Engineer: The target is a CoA-binding domain-containing protein from Gordonia, with this sequence: MSTTDEVVEQILRTYDTITVVGASANPSKAANEVPAYMAEHGWRIIPVNPHADEIVGEKVYRTLADVPEQVGLVDVFRPSEDAPEVARQAVAAGATALWLQLGIESDEARAIAEDAGLLYVEDRCLIIEQRRTGLTAPRS

The starting minibinder is: DDDEEELEKIVSVMFEEIKVEFKKKLKENGDGDDYDDDEIKQQFLLFAHDHLSKYFPPPKAYRALQIIRKLAKKYF

Predicted starting complex, target first:
């Protein structure tokens, strides 16, 4: 069995693009700071948010289903209670990894994602893990 | 054990400083009342990691953060 650290490292080595559900246009929030940091470190960001027009310099899509390209890694800034529905949407969108940010955890979301074969991480921050591992965005 | 016990003592002191500075940051960014409880915890832990990174190399900053997480469960 892979440890959480091994899954984290696999995700950071595999995906050059991060689709961020619950991204925020407010630069003081983690849901903005984390995508901004990852973009500065070579990852492409696809923000998903119901209202904003632009986040971290990128066009914002209303839902995962609206994203006009293959979704790989879905990064989630939504309350834990919403996580199972986001997991279902990620599976339906053809995602292959689901990451719930720091403070967000759901046994149900884990079951949905892992039963569908997705790599799954919860309660971890992409910035903190990038700093720990030193990994950079894979070449595309 | 002695290394981990010493780190816990240092981090406990830093935790108090980090809490004060985090509250100050929330005021500077406007009304902290707009954040829900999970969001506040998320914001705090990311802030704490930045603070710890000033004093510790990455592996130790990560360990120190785990101590902060334990302490924060009592206060969030």
């Amino acid at each position: 069995m892979s440890t959480t650290d091994e899954v984290v490292e696999q995700i950071l080595r595999t995906y050059d693009t991060i689709t961020v559900v619950g991204a925020s246009a407010n630069p003081s929030k983690a849901a903005n700071e984390v995508p901004a940091y990852m973009a500065e470190h070579g990852w492409r960001i696809i923000p998903v948010n119901p209202h904003a027009d632009e986040i971290v310099g990128e066009k914002v899509y209303r839902t995962l289903a609206d994203v006009p390209e293959q979704v790989g890694l879905v990064d989630v800034f939504r309350p834990s209670e919403d996580a199972p529905e986001v997991a279902r949407q990620a599976v339906a969108a053809g995602a292959t990894a689901l990451w719930l940010q720091l403070g967000i955890e759901s046994d149900e979301a884990r079951a949905i994602a892992e039963d569908a074969g997705l790599l799954y991480v919860e309660d971890r921050c992409l910035i903190i893990e990038q700093r720990r591992t030193g990994l950079t965005a894979p070449r595309s | 054990d002695d290394d981990e016990e010493e780190l816990e003592k240092i981090v406990s002191v830093m935790f108090e400083e980090i809490k004060v500075e985090f509250k100050k940051k929330l005021k500077e960014n406007g009304d902290g009342d707009d954040y829900d409880d999970d969001e506040i915890k998320q914001q705090f832990l990311l802030f704490a990691h930045d603070h710890l990174s000033k004093y510790f190399p990455p592996p130790k900053a990560y360990r120190a953060l785990q101590i902060i997480r334990k302490l924060a469960k009592k206060y969030f």

Analyst: All structures and binding outcomes here are computer predictions, not measurements.

Engineer: Evaluate the effect of L45M/Y62L/L65N on the binder's affinity for the target.

Analyst: Predicted affinity decreases sharply. In the starting binder, L45 on helix 2 rests against target L102, while Y62 and L65 on helix 3 cover target I128. Y62 also hydrogen-bonds to target R124 and E129. The variant has no reliable placement, but leucine cannot make those bonds, and asparagine is probably a poor partner for I128. The start remains the incumbent.

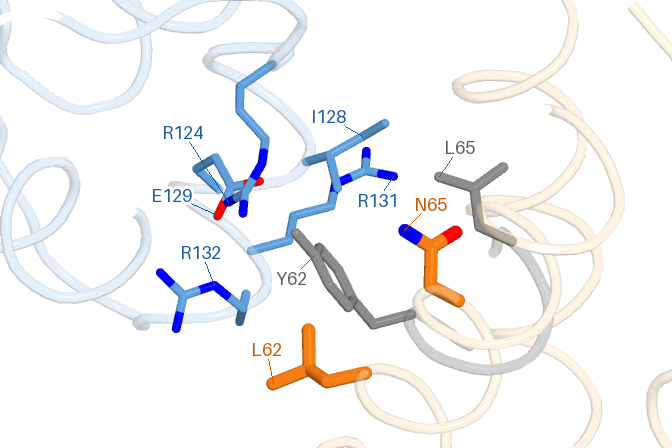
Y62L and L65N near target R124, I128 and E129, with old side chains gray, new ones orange and target residues blue. Only one of the repeated predictions is pictured each time, with dashes for its possible hydrogen bonds; the text follows the consensus of the predictions, so the two can differ.

Engineer: Would you expect N29Q/L46Y/H49L to destabilise the complex?

Analyst: Yes, it is likely destabilised. Binder L46 sits against target E33, I127 and I128, whereas tyrosine reaches toward F77 and L102 and hydrogen-bonds to Q101. Leucine at binder position 49 loses target R131, and glutamine at 29 only grazes target S28. The binder shifts, perhaps to fit the larger ring, and its Q42 and Q43 lose contacts.

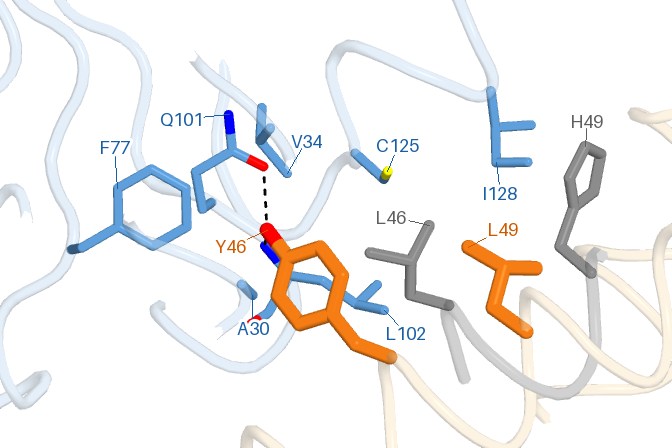
L46Y and H49L with target F77, Q101, L102 and I128.

Engineer: Is Y62W/L65M harmful or helpful?

Analyst: Very harmful, according to the prediction. Both substitutions alter the part of binder helix 3 that covers target I128, and no dependable bound arrangement emerges. Tryptophan is bulkier than tyrosine and lacks its hydroxyl, so it may fit poorly between target R124 and R132, though methionine could share the blame.

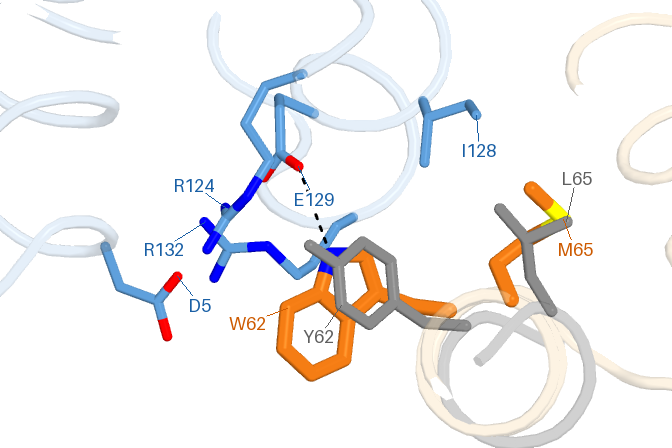
Y62W and L65M beside target R124, I128, E129 and R132.

Engineer: Evaluate the effect of H49F/Y62F on affinity.

Analyst: Modelled affinity decreases. Both phenylalanines still touch target I128, but binder position 49 loses its hydrogen bond to target R131, and position 62 loses those to target R124 and E129. With much of the packing preserved, the missing polar groups are a plausible cause on this charged surface.

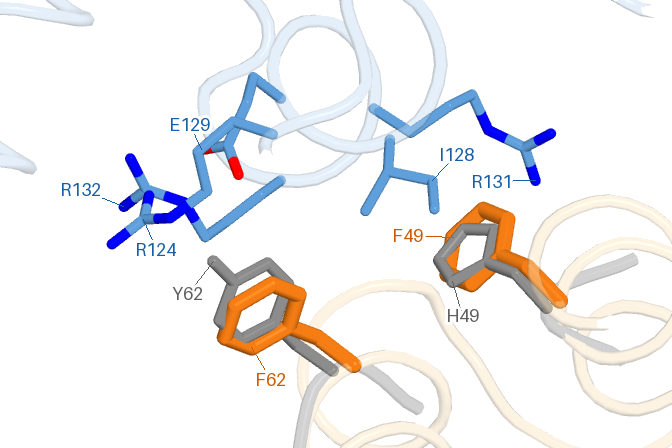
Y62F and H49F with target R124, I128, E129 and R131.

Engineer: Would you expect N29Q/Q43L to destabilise the complex?

Analyst: No, its predicted stability stays about the same. Binder Q43 hydrogen-bonds to the backbone of target S28 and A30. Leucine gives up those bonds but still lies against target K29 and A30, so nonpolar contact may compensate. Binder Q29 only skims target S28. Neither substitution is kept.

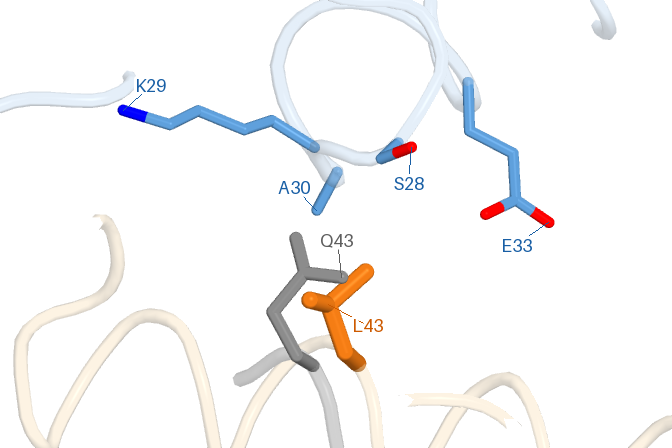
Q43L next to target S28, K29 and A30.

Engineer: Is E16P/L26M harmful or helpful?

Analyst: Helpful, the prediction suggests, and this becomes the incumbent. Both positions lie in binder helix 1, and neither holds a steady target contact before or after. Elsewhere, binder D38 gains a hydrogen bond to the backbone of target S80, and binder K41 meets target G103. Proline can bend a helix, so the effect may be indirect, but the contacts do not establish a cause.

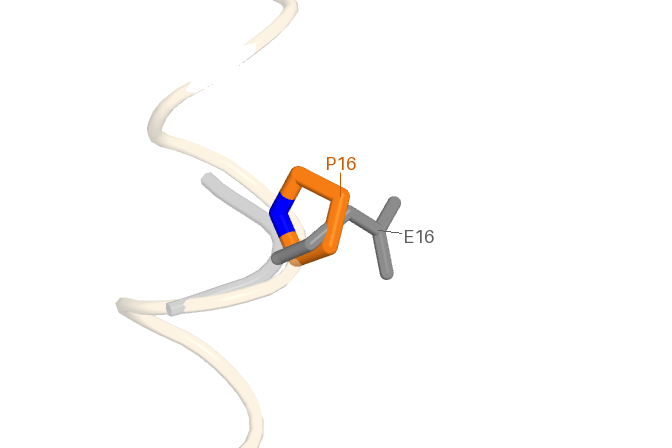
E16P, with no target residue near enough to be drawn.

Engineer: With E16P/L26M carried forward, evaluate the effect of D38N/H49T on affinity.

Analyst: Computed affinity falls steeply. On binder helix 2, asparagine at 38 loses the hydrogen bonds to target S80 and only brushes G103. Threonine at 49 keeps target I128 but loses R131. Binder Q42 and Y62 also give up contacts, so the cost may come from several losses with little gained in return.

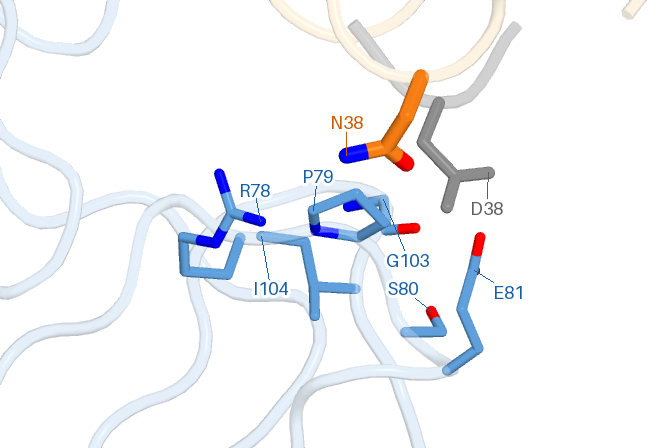
D38N near target S80, G103 and I104.

Engineer: Would you expect K25N/N29S/Q42E to destabilise the complex?

Analyst: Yes, it is predicted to be greatly destabilised. The shorter side chains at binder positions 25 and 29 lose a faint touch on target E33 and a hydrogen bond to S28, respectively. Glutamate at 42 still fits among target A30, F77 and L102, but no longer bonds to the L102 backbone. It lacks glutamine's hydrogen-bond donor, and its charge probably suits those nonpolar neighbours badly.

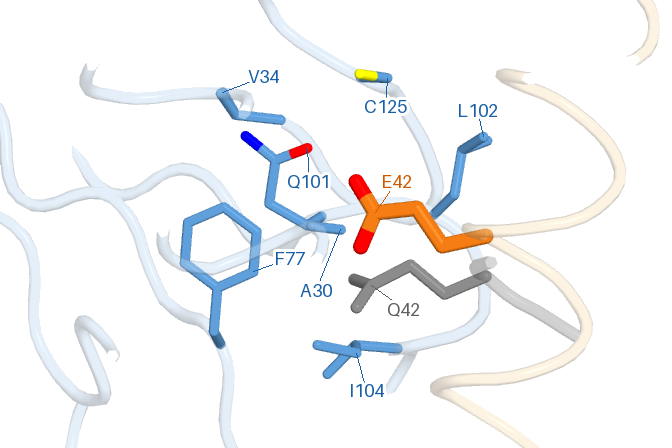
Q42E among target A30, F77 and L102.

Engineer: Is K41E/L46I/Y62E harmful or helpful?

Analyst: Severely harmful in the prediction, with no trustworthy pose. In the incumbent, binder K41 touches target G103 and binder L46 touches target I127. Glutamate at 62 removes the ring covering target I128 and could be repelled by E129, though this round cannot separate the substitutions.

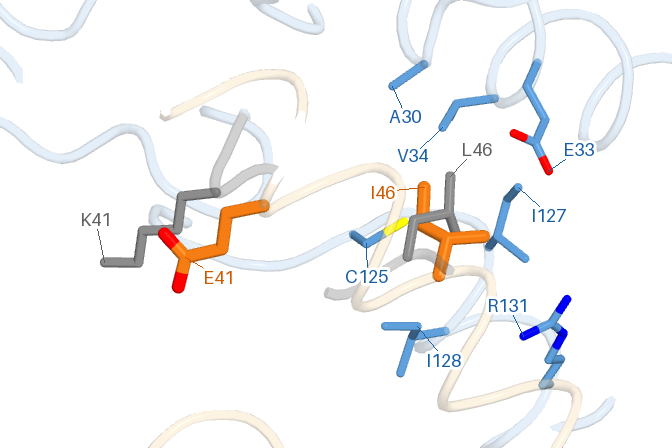
L46I and K41E, with target E33, I127 and I128 drawn.

Engineer: Evaluate the effect of D36E/E39A on affinity.

Analyst: Expected affinity drops a long way. Binder E39 forms a salt bridge with target K29, whereas alanine makes no lasting contact. Binder D36, in a loop, hardly reaches target P79, and glutamate loses even that. Removing the long side chain at 39 seems the likelier cause.

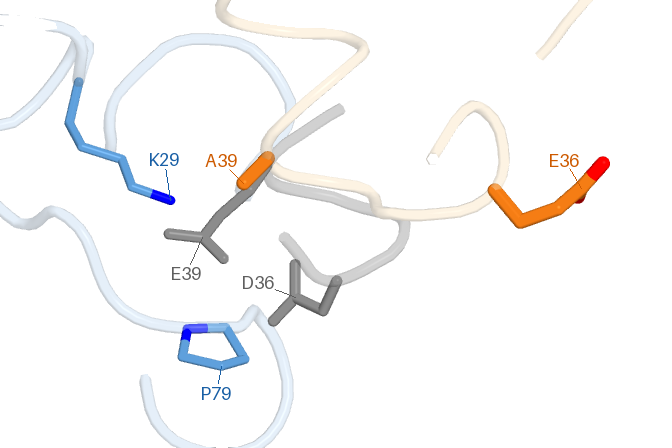
E39A and D36E with target K29 and P79.

Engineer: Would you expect D34E/L46V/L65A to destabilise the complex?

Analyst: Yes, a large destabilisation is predicted, and the binder cannot be placed with confidence. Its loop residue D34 only grazes target K29 in the incumbent, but its L46 and L65 rest on target I127 and I128. Shortening both leucines probably leaves that hydrophobic patch poorly covered.

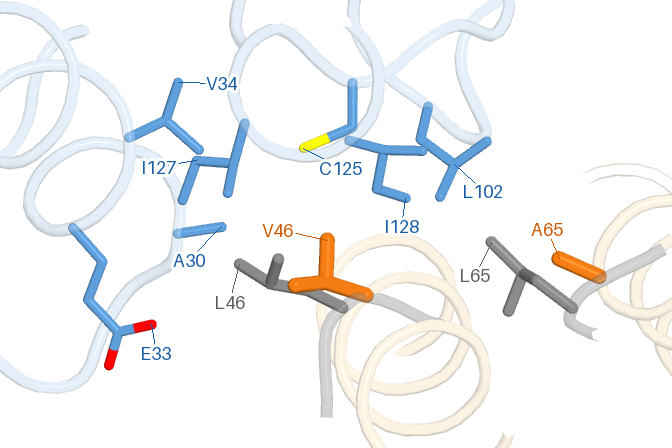
L46V and L65A near target L102, I127 and I128.

Engineer: Is Y35W/H49F harmful or helpful?

Analyst: Harmful, going by the prediction. Tryptophan in the binder's loop keeps target K29 and adds S28, while phenylalanine stays against target I128 and R131 without histidine's hydrogen bond. Binder Q42 loses target A30, and binder Q43 loses its bond to the target S28 backbone, so the larger rings may be displacing their neighbours.

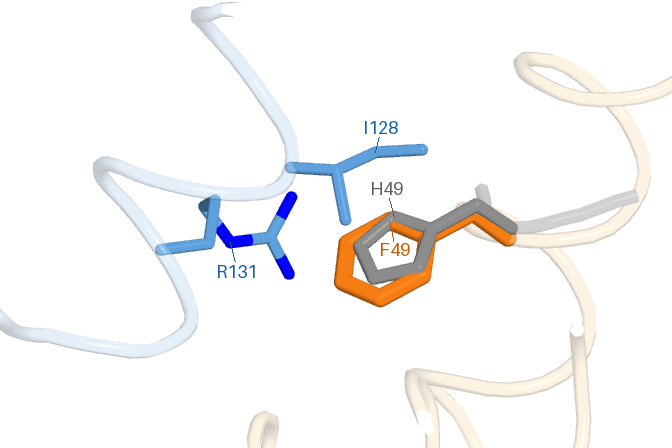
H49F beside target I128 and R131.

Engineer: Evaluate the effect of L45M/H49V/Y62R on affinity.

Analyst: Predicted affinity decreases greatly. These substitutions alter the binder's contacts with target L102, I128 and R131 together, and no credible pose remains to inspect. Arginine at 62 would bring positive charge near target R124 and R132, making repulsion one possible reason.

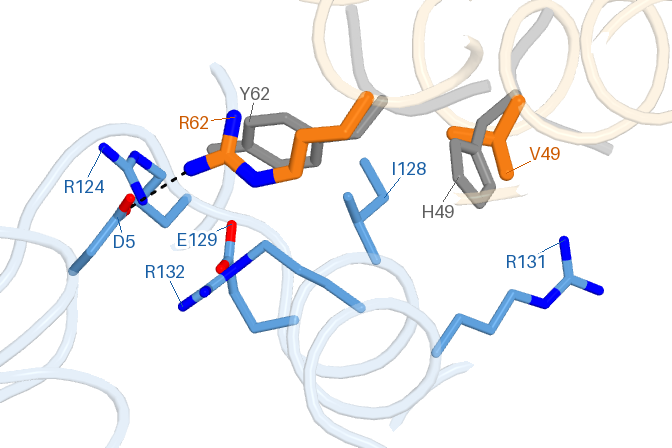
Y62R and H49V with target R124, I128, R131 and R132.

Engineer: Would you expect E39K/Y62F to destabilise the complex?

Analyst: Yes, the modelled complex is far less stable, and its geometry is uncertain. Lysine at binder position 39 would face target K29 with a like charge. Phenylalanine at 62 lacks the hydroxyl that bonds to target R124 and E129. Both could contribute.

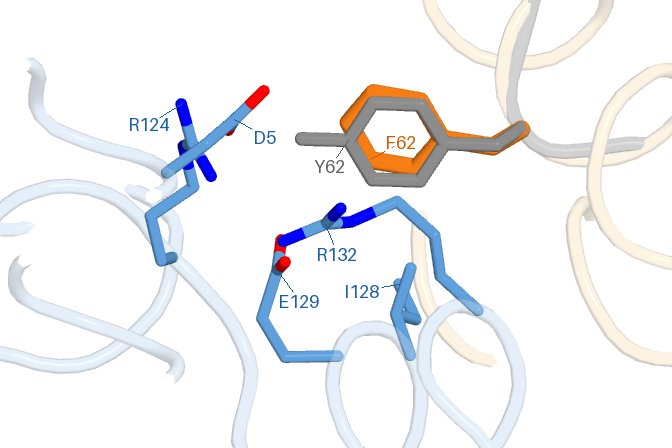
Y62F laid onto the incumbent's pose, near target R124, I128 and E129.

Engineer: Is K41R/L46A/D50E harmful or helpful?

Analyst: Strongly harmful, as computed, again without a dependable pose. Alanine at binder position 46 removes most of the side chain that meets target I127. The other substitutions preserve charge but add length, which might disturb binder K41's fit against target G103 or binder D50's salt bridge with target R131.

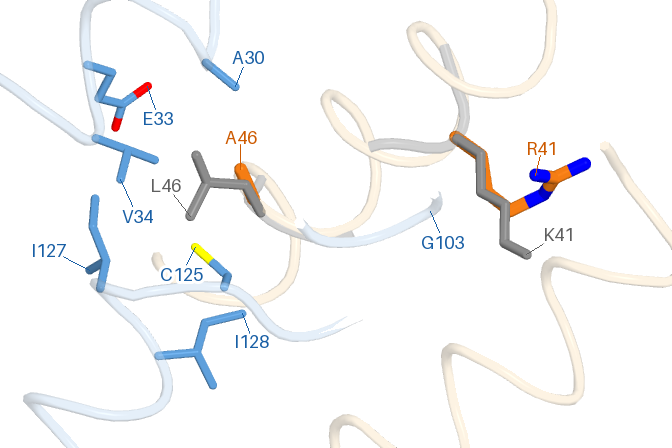
L46A and K41R laid onto the incumbent's pose, with target G103, I127 and I128.

Engineer: Evaluate the effect of N29V/D38L/H49N on affinity.

Analyst: Predicted affinity increases greatly, and this becomes the incumbent. Leucine at binder position 38 trades hydrogen bonds to target S80 for packing against G103 and I104. Valine at 29 leaves target S28, and asparagine at 49 keeps target I128 but loses R131. Binder E39 exchanges its salt bridge for packing on target K29 and a bond to the A30 backbone.

The new hydrophobic contact is a plausible source of the gain, since asparagine at 38 also loses target S80 but finds no comparable replacement. Still, no round isolates any of these substitutions.

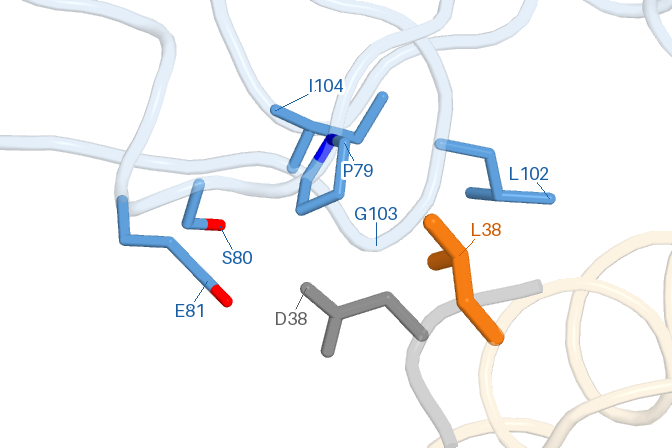
D38L near target S80, G103 and I104.

Engineer: With those carried forward too, would you expect L45V/R69K/Y75E to destabilise the complex?

Analyst: Yes, it is likely destabilised, so the incumbent stays. Binder R69 forms a salt bridge with target D123 and hydrogen-bonds to its backbone, whereas lysine scarcely reaches it. Valine at 45 still touches target L102, and binder position 75 has no steady contact either way. Arginine's reach and broad charged tip may be what is missed.

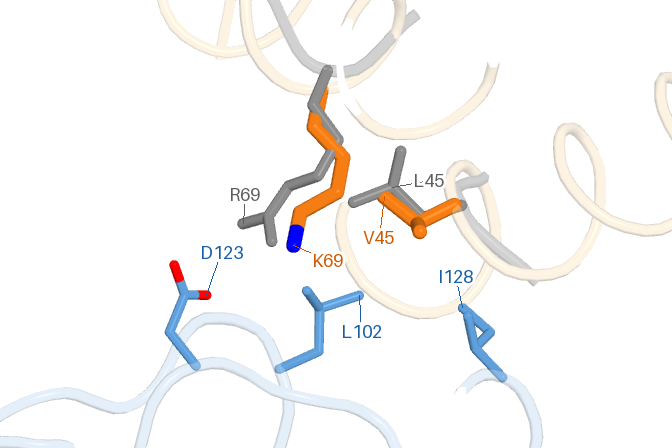
L45V and R69K with target L102, D123 and I128.

Engineer: Which design comes out best overall?

Analyst: The one carrying E16P/L26M/N29V/D38L/H49N, which is predicted to bind far better than the start and has a confidently modelled interface. Its sequence is: DDDEEELEKIVSVMFPEIKVEFKKKMKEVGDGDDYDDLEIKQQFLLFANDHLSKYFPPPKAYRALQIIRKLAKKYF

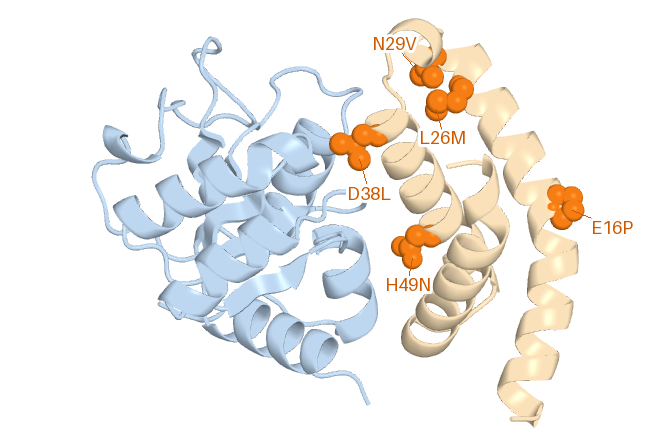
The whole final complex, with the target pale blue, the binder pale orange and the side chains of E16P/L26M/N29V/D38L/H49N as orange spheres.

Engineer: What does this target want from a binder?

Analyst: The predictions favor a hydrophobic core supplied by binder helices 2 and 3: L38 against target G103 and I104, L45 against L102, L46 against I127 and I128, and L65 against I128. Binder Y62 combines a ring over target I128 with hydrogen bonds to R124 and E129.

Around that core, they favor polar side chains that reach target backbone, with binder E39 bonding to A30, Q42 to L102, and Y35 and Q43 to S28, although position 43 appears to tolerate leucine. Complementary charges complete the rim, binder D50 pairing with target R131 and binder R69 with target D123. Hydrogen bonds from binder positions 29, 38 and 49 appear dispensable in a suitable combination.

On the binder, the predictions argue against shrinking or enlarging L46, replacing Y62 or L65, putting a negative charge at 42, truncating or reversing the charge of E39, and shortening R69. Those substitutions all come in combinations, so each individual preference remains an inference.